Our target was an Enterococcus toxin of the RelE/StbE family, part of a toxin-antitoxin addiction module. The site was a largely helical surface bordered by a short strand, with hydrophobic side chains set among charged ones.

Here is the target's sequence: MLNYRTTKRFDKDVKKLIKQGKPLEKLQTAMDLLINEEELGQEYKLHPLEPKNQIPKRWDMHIGGQSSDWVVIFYYEFEKNTIIFERTGSHSELFK

The binder was a nanobody, and it began as: QVQLVESGGGLVQPGGSLRLSCAASGFTFMLSSMNWVRQPPGKGLEWVSDISLDGEDKTYVDSVEGRFTIIRDNDKKMVYLQMTSLKTEDTAVYYCAKDNTGKDVEGLDHEGQGTQVTVSS

The predicted pose of the binder on its target:
């Protein structure tokens, strides 16, 4: 079980999703899987975020199913046993 | 259904301490910023404090800064307000509230009955 943090940017992203009426339960479920270090189903399409030379390394996880563009971007601080949620929202909006 | 249940209020002398609790249910608690607001006798609601989703960023109204500490426990879905060096001006009904981005009571979603704090000699 990891400690977790959210960035100020992530917090703002969540407020935007609330205004859009997104089903936040899906976001919470995905975050809980990561925090508890549970096995992720392949539907989450977890992969390293480009560019892969970022420090720390960033990860991209898809939520909301096949037709959804909704992602969570996060990284680890392993020395503190911590996951940091950096961004969430539409992939197209987050990666111009 | 959203529920916010405040407790821990009481009668205390000036300079005293209290810890308020808020039990939350019926919403995605870890994804909501949480707040304390208060209503002094005969006055409108005043924003007191907020806390970020992960509990690391906290802000306070100037009059309580240095005396009050907001805390959240996402595992237990609890918010606390640790109050010290209490003044008669802190007398109010205290409510916890979910969601907002600012120090404005508009747009805050408070559902509970609140908990009375009375600071009196």
């Amino acid at each position: 079980m990891l400690n977790y943090r959210t960035t100020k940017r992530f917090d703002k992203d969540v407020k935007k999703l609330i205004k859009q009426g997104k089903p936040l339960e899906k976001l919470q479920t995905a975050m809980d899987l990561l925090i508890n270090e549970e096995e992720l189903g392949q539907e989450y399409k977890l992969h390293p975020l480009e560019p892969k030379n970022q420090i720390p390394k960033r990860w991209d996880m898809h939520i909301g199913g096949q037709s959804s563009d909704w992602v969570v971007i996060f990284y680890y601080e392993f020395e503190k046993n911590t996951i940091i949620f950096e961004r969430t929202g539409s992939h197209s909006e987050l990666f111009k | 259904q959203v529920q916010l249940v405040e407790s821990g209020g009481g009668l205390v002398q000036p300079g005293g301490s209290l810890r308020l609790s808020c039990a939350a249910s019926g919403f995605t608690f870890m994804l909501s910023s949480m707040n304390w607001v208060r209503q002094p006798p005969g006055k409108g609601l005043e924003w007191v404090s907020d806390i970020s989703l992960d509990g690391e960023d906290k802000t306070y109204v100037d009059s309580v800064e240095g005396r009050f500490t907001i805390i959240r426990d996402n595992d237990k879905k609890m918010v606390y307000l640790q109050m010290t060096s209490l003044k008669t001006e802190d007398t109010a009904v205290y409510y916890c509230a979910k969601d907002n981005t600012g120090k404005d009571v508009e747009g805050l979603d408070h559902e509970g009955q609140g908990t009375q704090v009375t600071v009196s000699s």

Every structure and every verdict on binding was a computed prediction, and none was checked by experiment.

At the start, binder Leu31 lay against the target's Val14, Leu24, Leu27, Gln28 and Met31, flanked by binder Thr28 and Met30. Binder Leu53 covered the target's Phe10, Asp11 and Val14. Along the strand, binder Asp54 formed a salt bridge with target Arg5, and binder Asn74 hydrogen-bonded to target Tyr4. Each step mutated the best binder so far, which I'll call the reference.

We began with p.Ser32Tyr, which came out far ahead in the prediction. The serine had made no lasting contact, whereas the tyrosine rested against the target's Ile18 and Leu24. Its ring probably covered hydrophobic surface that serine was too short to reach. This design became the reference.

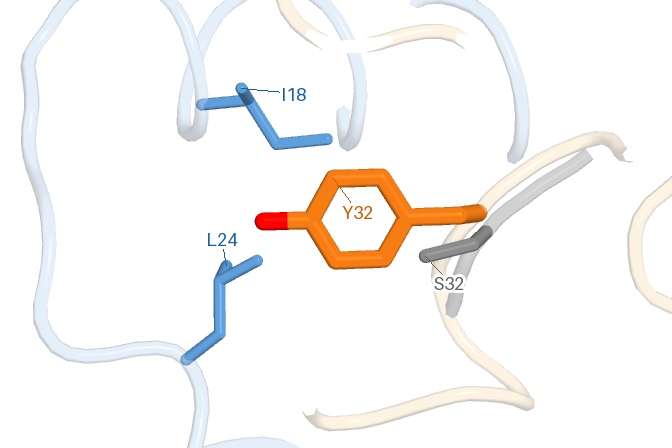
The p.Ser32Tyr mutation, with the old side chain in gray, the new one in orange, and target Ile18 and Leu24 in blue. These views use one predicted model apiece and draw its polar contacts as dashes; the text goes by what most predictions agree on, which may be fewer bonds.

Next came p.Thr28Lys + p.Tyr32Trp, and it fell far behind. The threonine had touched the target's Leu24, Glu25 and Gln28, and the tyrosine its Ile18 and Leu24, but now the binder could not be placed reliably. Tryptophan may have been too bulky, though the lysine could equally have been responsible.

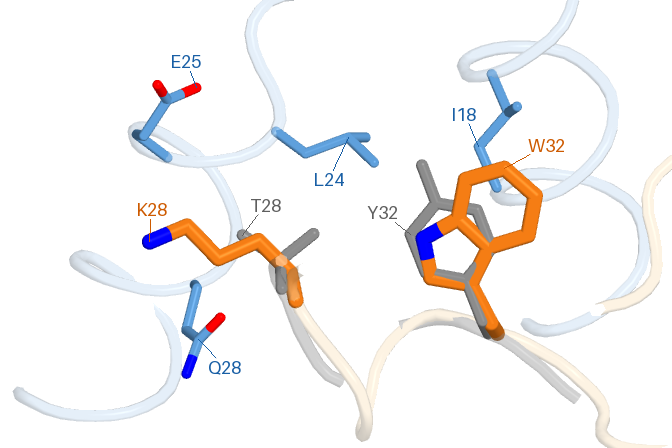
The p.Thr28Lys + p.Tyr32Trp pair beside target Ile18, Leu24, Glu25 and Gln28.

With p.Leu53Phe + p.Asn100Pro, the design came out far behind the reference. The binder adopted a different pose, in which Phe53 met target Ile18, away from the leucine's old partners, Phe10, Asp11 and Val14. The proline lost the asparagine's faint contact with Ile18. Either a larger side chain or a stiffer loop could have disfavored the earlier arrangement.

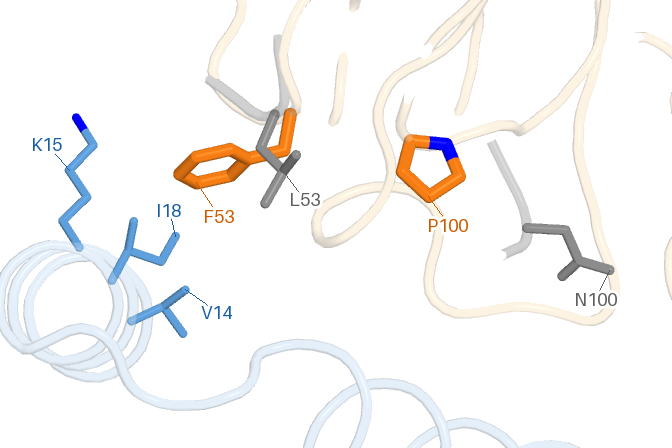
The p.Leu53Phe + p.Asn100Pro pair near target Val14, Lys15 and Ile18, with the old binder laid onto the new pose.

The single mutation p.Asn100Ser finished about level in the prediction. Both side chains only grazed target Ile18, so there was apparently little to gain or lose. The reference kept its asparagine.

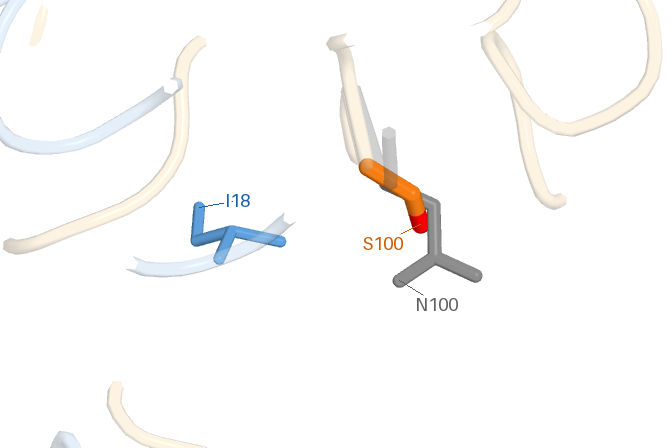
A view of p.Asn100Ser next to target Ile18.

The prediction put p.Leu31Glu far behind. The leucine had nestled among the target's Leu24, Leu27, Gln28 and Met31, and with glutamate no dependable binding mode emerged. Burying a carboxylate means stripping away its water, and this mostly nonpolar patch probably offered nothing to repay that cost.

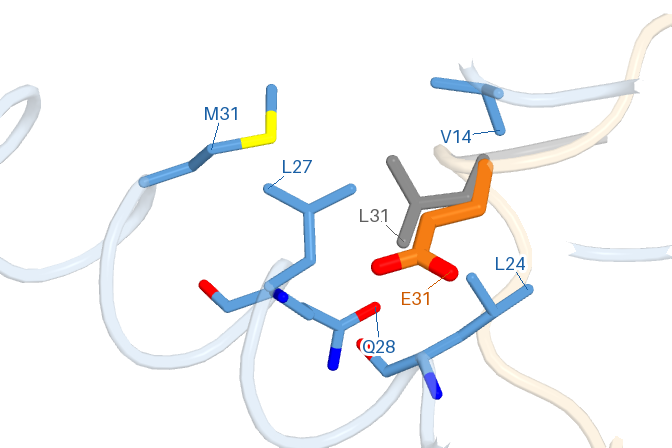
The p.Leu31Glu variant laid onto the earlier design's pose, with target Val14, Leu24, Leu27, Gln28 and Met31.

Then p.Glu56Phe + p.Thr101Gly came out ahead. The phenylalanine lay against target Arg5, as the glutamate had, and an aromatic ring can suit arginine's flat, charged end. The threonine had only skimmed the target's Lys15, Ile18 and Lys19, while the glycine made a backbone hydrogen bond to Lys19, perhaps because the loop could settle closer. I can't divide the credit, and both mutations entered the reference.

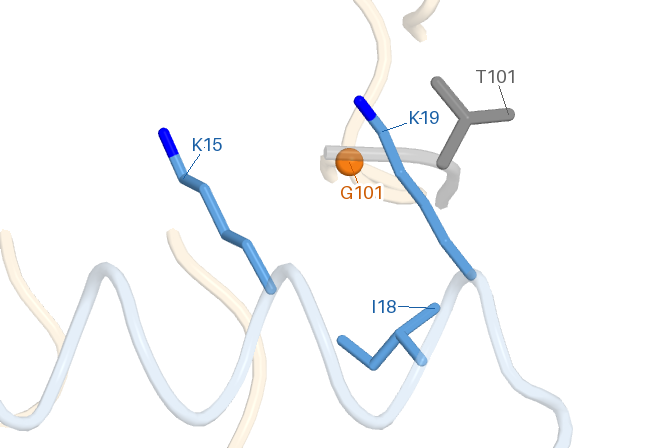
The p.Thr101Gly mutation alongside target Lys15, Ile18 and Lys19.

The combination p.Asp54Leu + p.Asp57Glu + p.Asn100Gln landed far behind, with no trustworthy placement of the binder. Binder Asp54 had made the salt bridge to target Arg5 and a hydrogen bond to the backbone of target Thr6, and a leucine side chain can do neither. That seemed the likeliest cause, although the other mutations altered residues that had touched target Lys8 and brushed target Ile18 and Lys19.

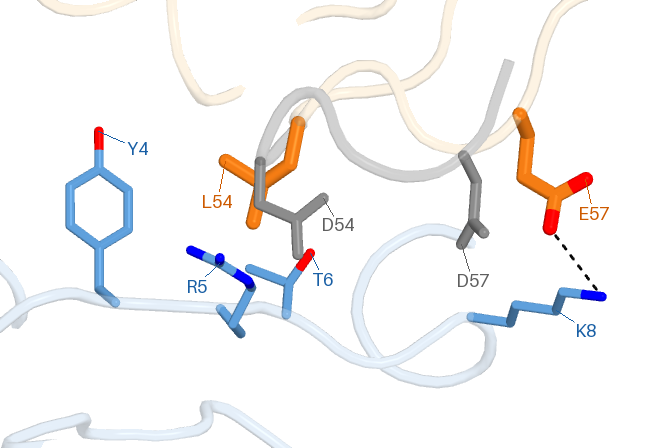
A close-up of p.Asp54Leu + p.Asp57Glu with target Tyr4, Arg5, Thr6 and Lys8.

At the next step, p.Tyr32Ser + p.Gly101Val came out behind. The serine gave up the ring's contacts with target Ile18 and Leu24, and the valine lost the hydrogen bond to target Lys19. Elsewhere, binder Met30, Leu31 and Asn100 picked up contacts with target Met31, Val14 and Lys15, respectively, but these evidently did not compensate.

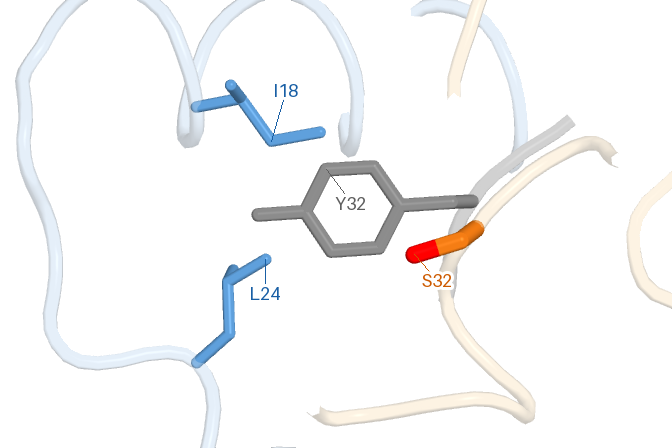
The p.Tyr32Ser mutation facing target Ile18 and Leu24.

On its own, p.Leu53His left the design far behind in the prediction. The leucine had fitted against the target's Phe10, Asp11 and Val14, with its backbone hydrogen-bonded to Asp11. With histidine, the binder's position became uncertain. A rigid, polar ring was presumably a poor substitute for an aliphatic side chain here.

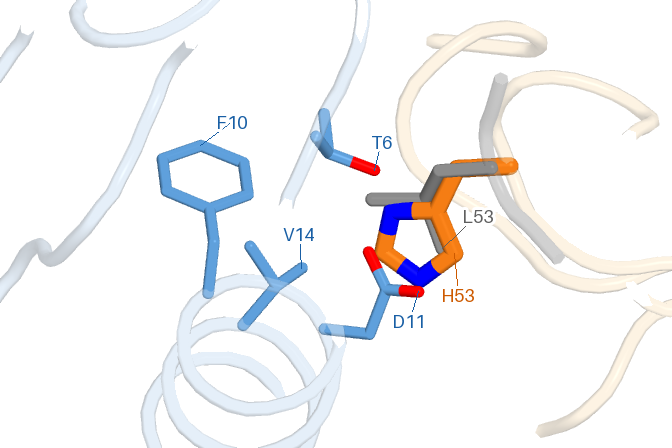
A view of p.Leu53His among target Thr6, Phe10, Asp11 and Val14.

For p.Asn100Gly, the result was roughly a tie, and the reference stood. The asparagine had made glancing contact with target Ile18 and Lys19, and the glycine still grazed Ile18. Since the whole side chain could go, it had probably contributed little.

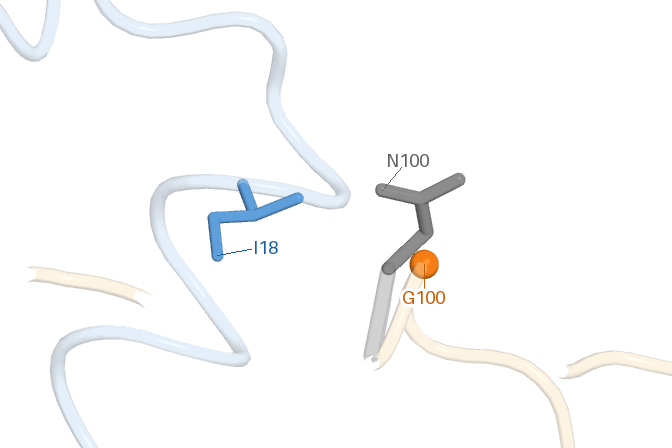
The p.Asn100Gly mutation beside target Ile18.

The pair p.Thr28Tyr + p.Met30Tyr came out far behind. Binder Tyr28 kept the threonine's contacts with target Glu25 and Gln28 and added Leu24. Binder Tyr30 lost the methionine's contact with target Tyr4, but lay along target Gln28, Met31 and Asp32, hydrogen-bonding to Asp32 and the Gln28 backbone. These contacts looked reasonable and did not explain so large a drop.

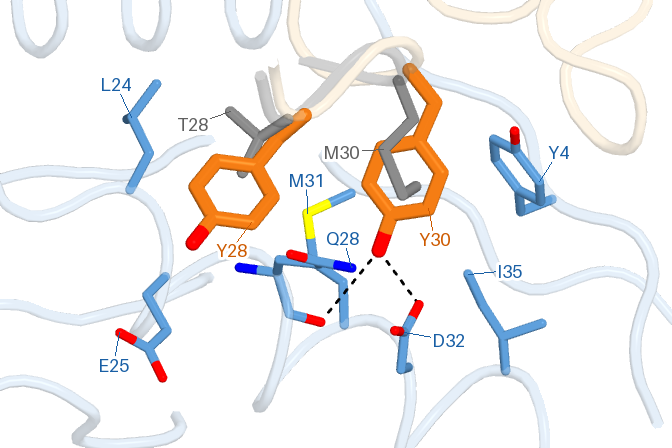
The p.Thr28Tyr + p.Met30Tyr pair with target Tyr4, Leu24, Glu25, Gln28, Met31, Asp32 and Ile35.

After that, p.Leu31Tyr + p.Asp99Tyr trailed far behind, yielding no convincing complex. A tyrosine may have crowded the leucine's niche among target Leu24, Leu27, Gln28 and Met31. The other mutation removed the charge with which binder Asp99 had formed a salt bridge to target Lys15. Either change could have mattered.

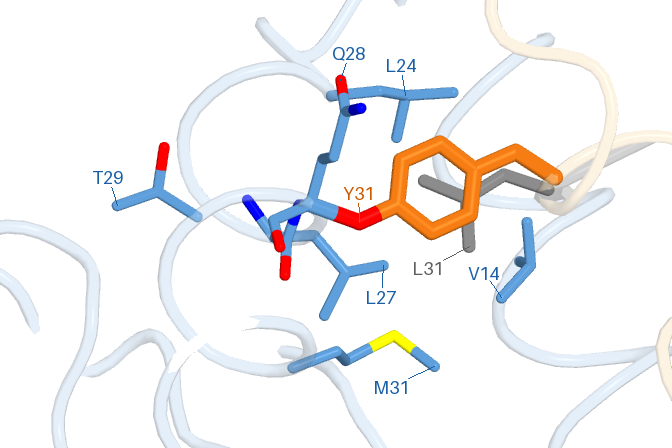
The p.Leu31Tyr mutation amid target Val14, Leu24, Leu27, Gln28, Thr29 and Met31.

With p.Tyr32Ser + p.Phe56Arg + p.Gly101Thr, the prediction placed the design far behind. The serine lost target Ile18 and Leu24, and the threonine traded the hydrogen bond to target Lys19 for a slight touch on Lys15. Binder Arg56 still met target Arg5, but brought like charges together, and binder Asp54 lost its salt bridge there. Repulsion may explain why this fared worse than the earlier return to serine, though binder position 101 differed too.

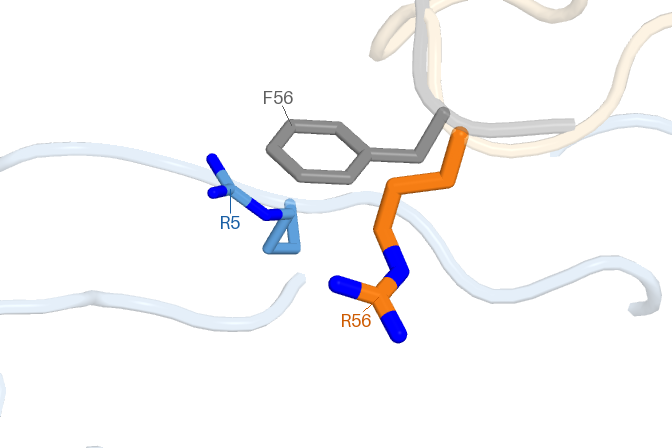
A close-up of p.Phe56Arg and target Arg5.

Next, p.Asp99Asn + p.Gly101Leu ended up behind. The neutral asparagine lost the salt bridge to target Lys15, and the leucine leaned on target Lys19 without the glycine's hydrogen bond. Farther away, binder Leu53 lost its backbone hydrogen bond to target Asp11, and binder Asp54 its packing against target Thr6. That suggested a small shift across the interface.

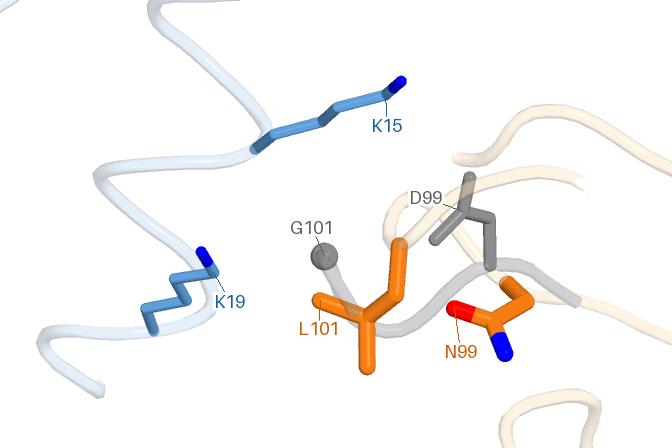
The p.Asp99Asn + p.Gly101Leu pair near target Lys15 and Lys19.

The combination p.Asn100Ser + p.Asp104Gly + p.Val105Leu came out ahead in the prediction. The serine brushed target Ile18 and Lys19 just as the asparagine had, and binder positions 104 and 105 made no consistent contact before or after. The contacts therefore did not explain the gain. The serine alone had been neutral in an earlier reference, so the other changes may have acted through the loop's shape. All three were carried forward.

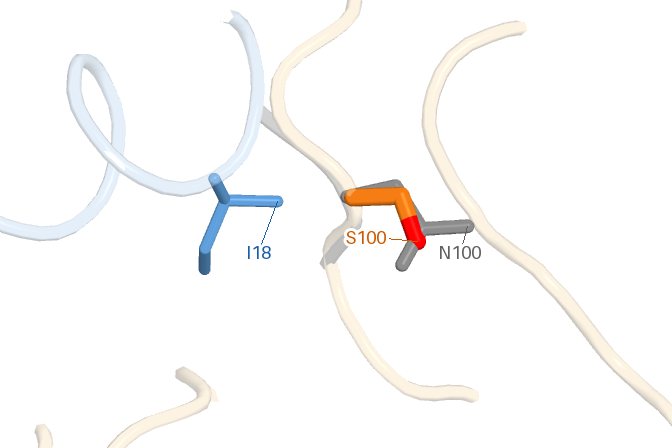
The p.Asn100Ser mutation shown with target Ile18.

Against that reference, p.Leu31Tyr + p.Tyr32Lys + p.Phe56Tyr fell far behind, and the binder found no reliable placement. Binder Leu31 and Tyr32 had together covered the target's Ile18, Leu24, Leu27, Gln28 and Met31. Putting bulk and charge there seemed more likely to hurt than adding a hydroxyl to the ring beside target Arg5, but this step did not separate them.

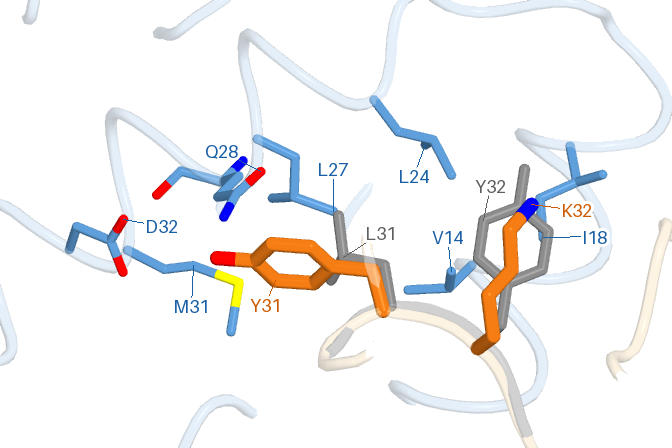
A view of p.Leu31Tyr + p.Tyr32Lys with target Val14, Ile18, Leu24, Leu27, Gln28, Met31 and Asp32.

The prediction put p.Tyr32Val behind. Where the tyrosine had spanned target Ile18 and Leu24, the valine scarcely reached Ile18. Being hydrophobic was apparently not enough without the length.

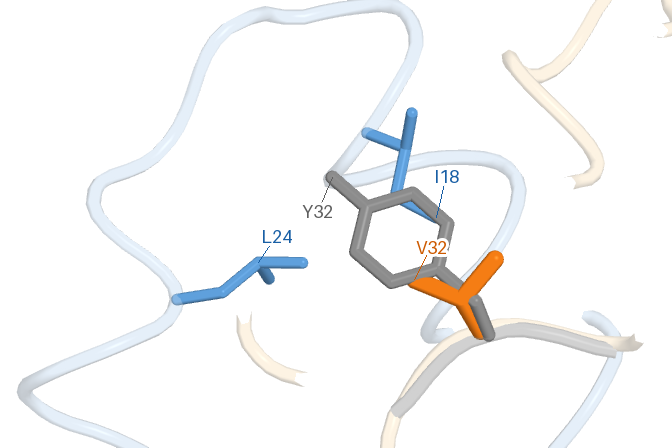
The p.Tyr32Val mutation opposite target Ile18 and Leu24.

Then p.Tyr32Ile came out behind as well. The isoleucine sat against target Ile18, but missed the tyrosine's other partner, Leu24. This supported the idea that the ring's value lay in reaching both.

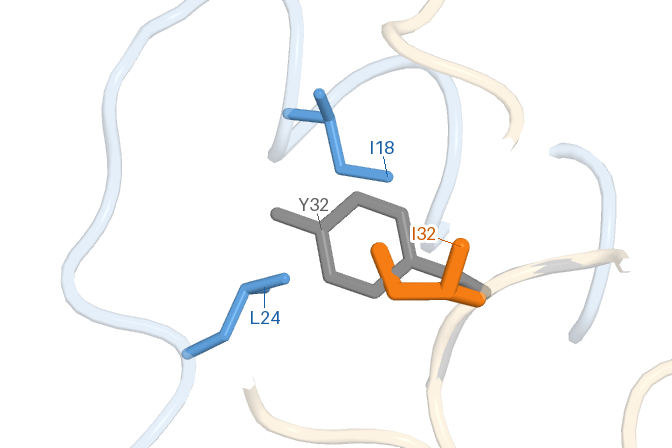
A close-up of p.Tyr32Ile with target Ile18 and Leu24.

The best design overall thus carried p.Ser32Tyr + p.Glu56Phe + p.Asn100Ser + p.Thr101Gly + p.Asp104Gly + p.Val105Leu. It came out far ahead of the starting nanobody in the prediction, with a confidently modelled interface.

Its sequence was: QVQLVESGGGLVQPGGSLRLSCAASGFTFMLYSMNWVRQPPGKGLEWVSDISLDGFDKTYVDSVEGRFTIIRDNDKKMVYLQMTSLKTEDTAVYYCAKDSGGKGLEGLDHEGQGTQVTVSS

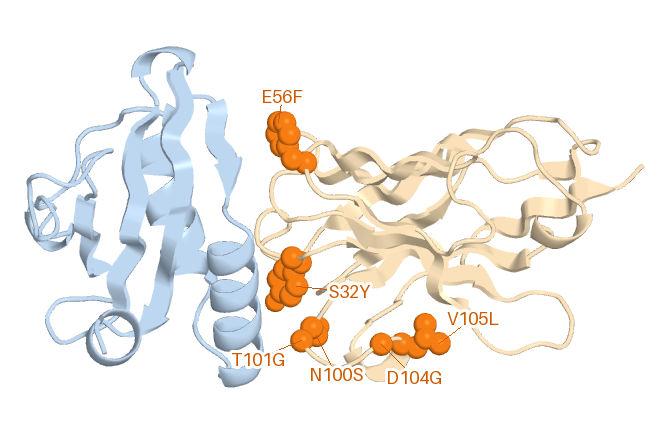
The whole final complex, with the target in pale blue, the binder in pale orange, and side chains that differ from the start as orange spheres.

So what did this target want from a binder? On the helices, the predictions favored closely fitted hydrophobic side chains: Leu31 against target Leu24, Leu27 and Met31, Leu53 against target Phe10 and Val14, and Tyr32 spanning target Ile18 and Leu24. Single mutations supported each of those choices.

Around that core, they favored binder Asp54 and Asp99 paired with target Arg5 and Lys15, binder Phe56 beside Arg5, and binder Gly101 offering its backbone to target Lys19, although that evidence came from combined mutations. Binder Thr28, Met30 and the untested Asn74 completed the interface, while position 100 accepted asparagine, serine or glycine.

The clearest things to avoid in the binder were a negative charge at 31, a polar ring at 53, and a side chain at 32 too short to span its patch. More tentatively, the predictions disfavored bulkier residues at 28, 30, 31, 32 and 53, a positive charge at 56, and the loss of either salt-bridging aspartate.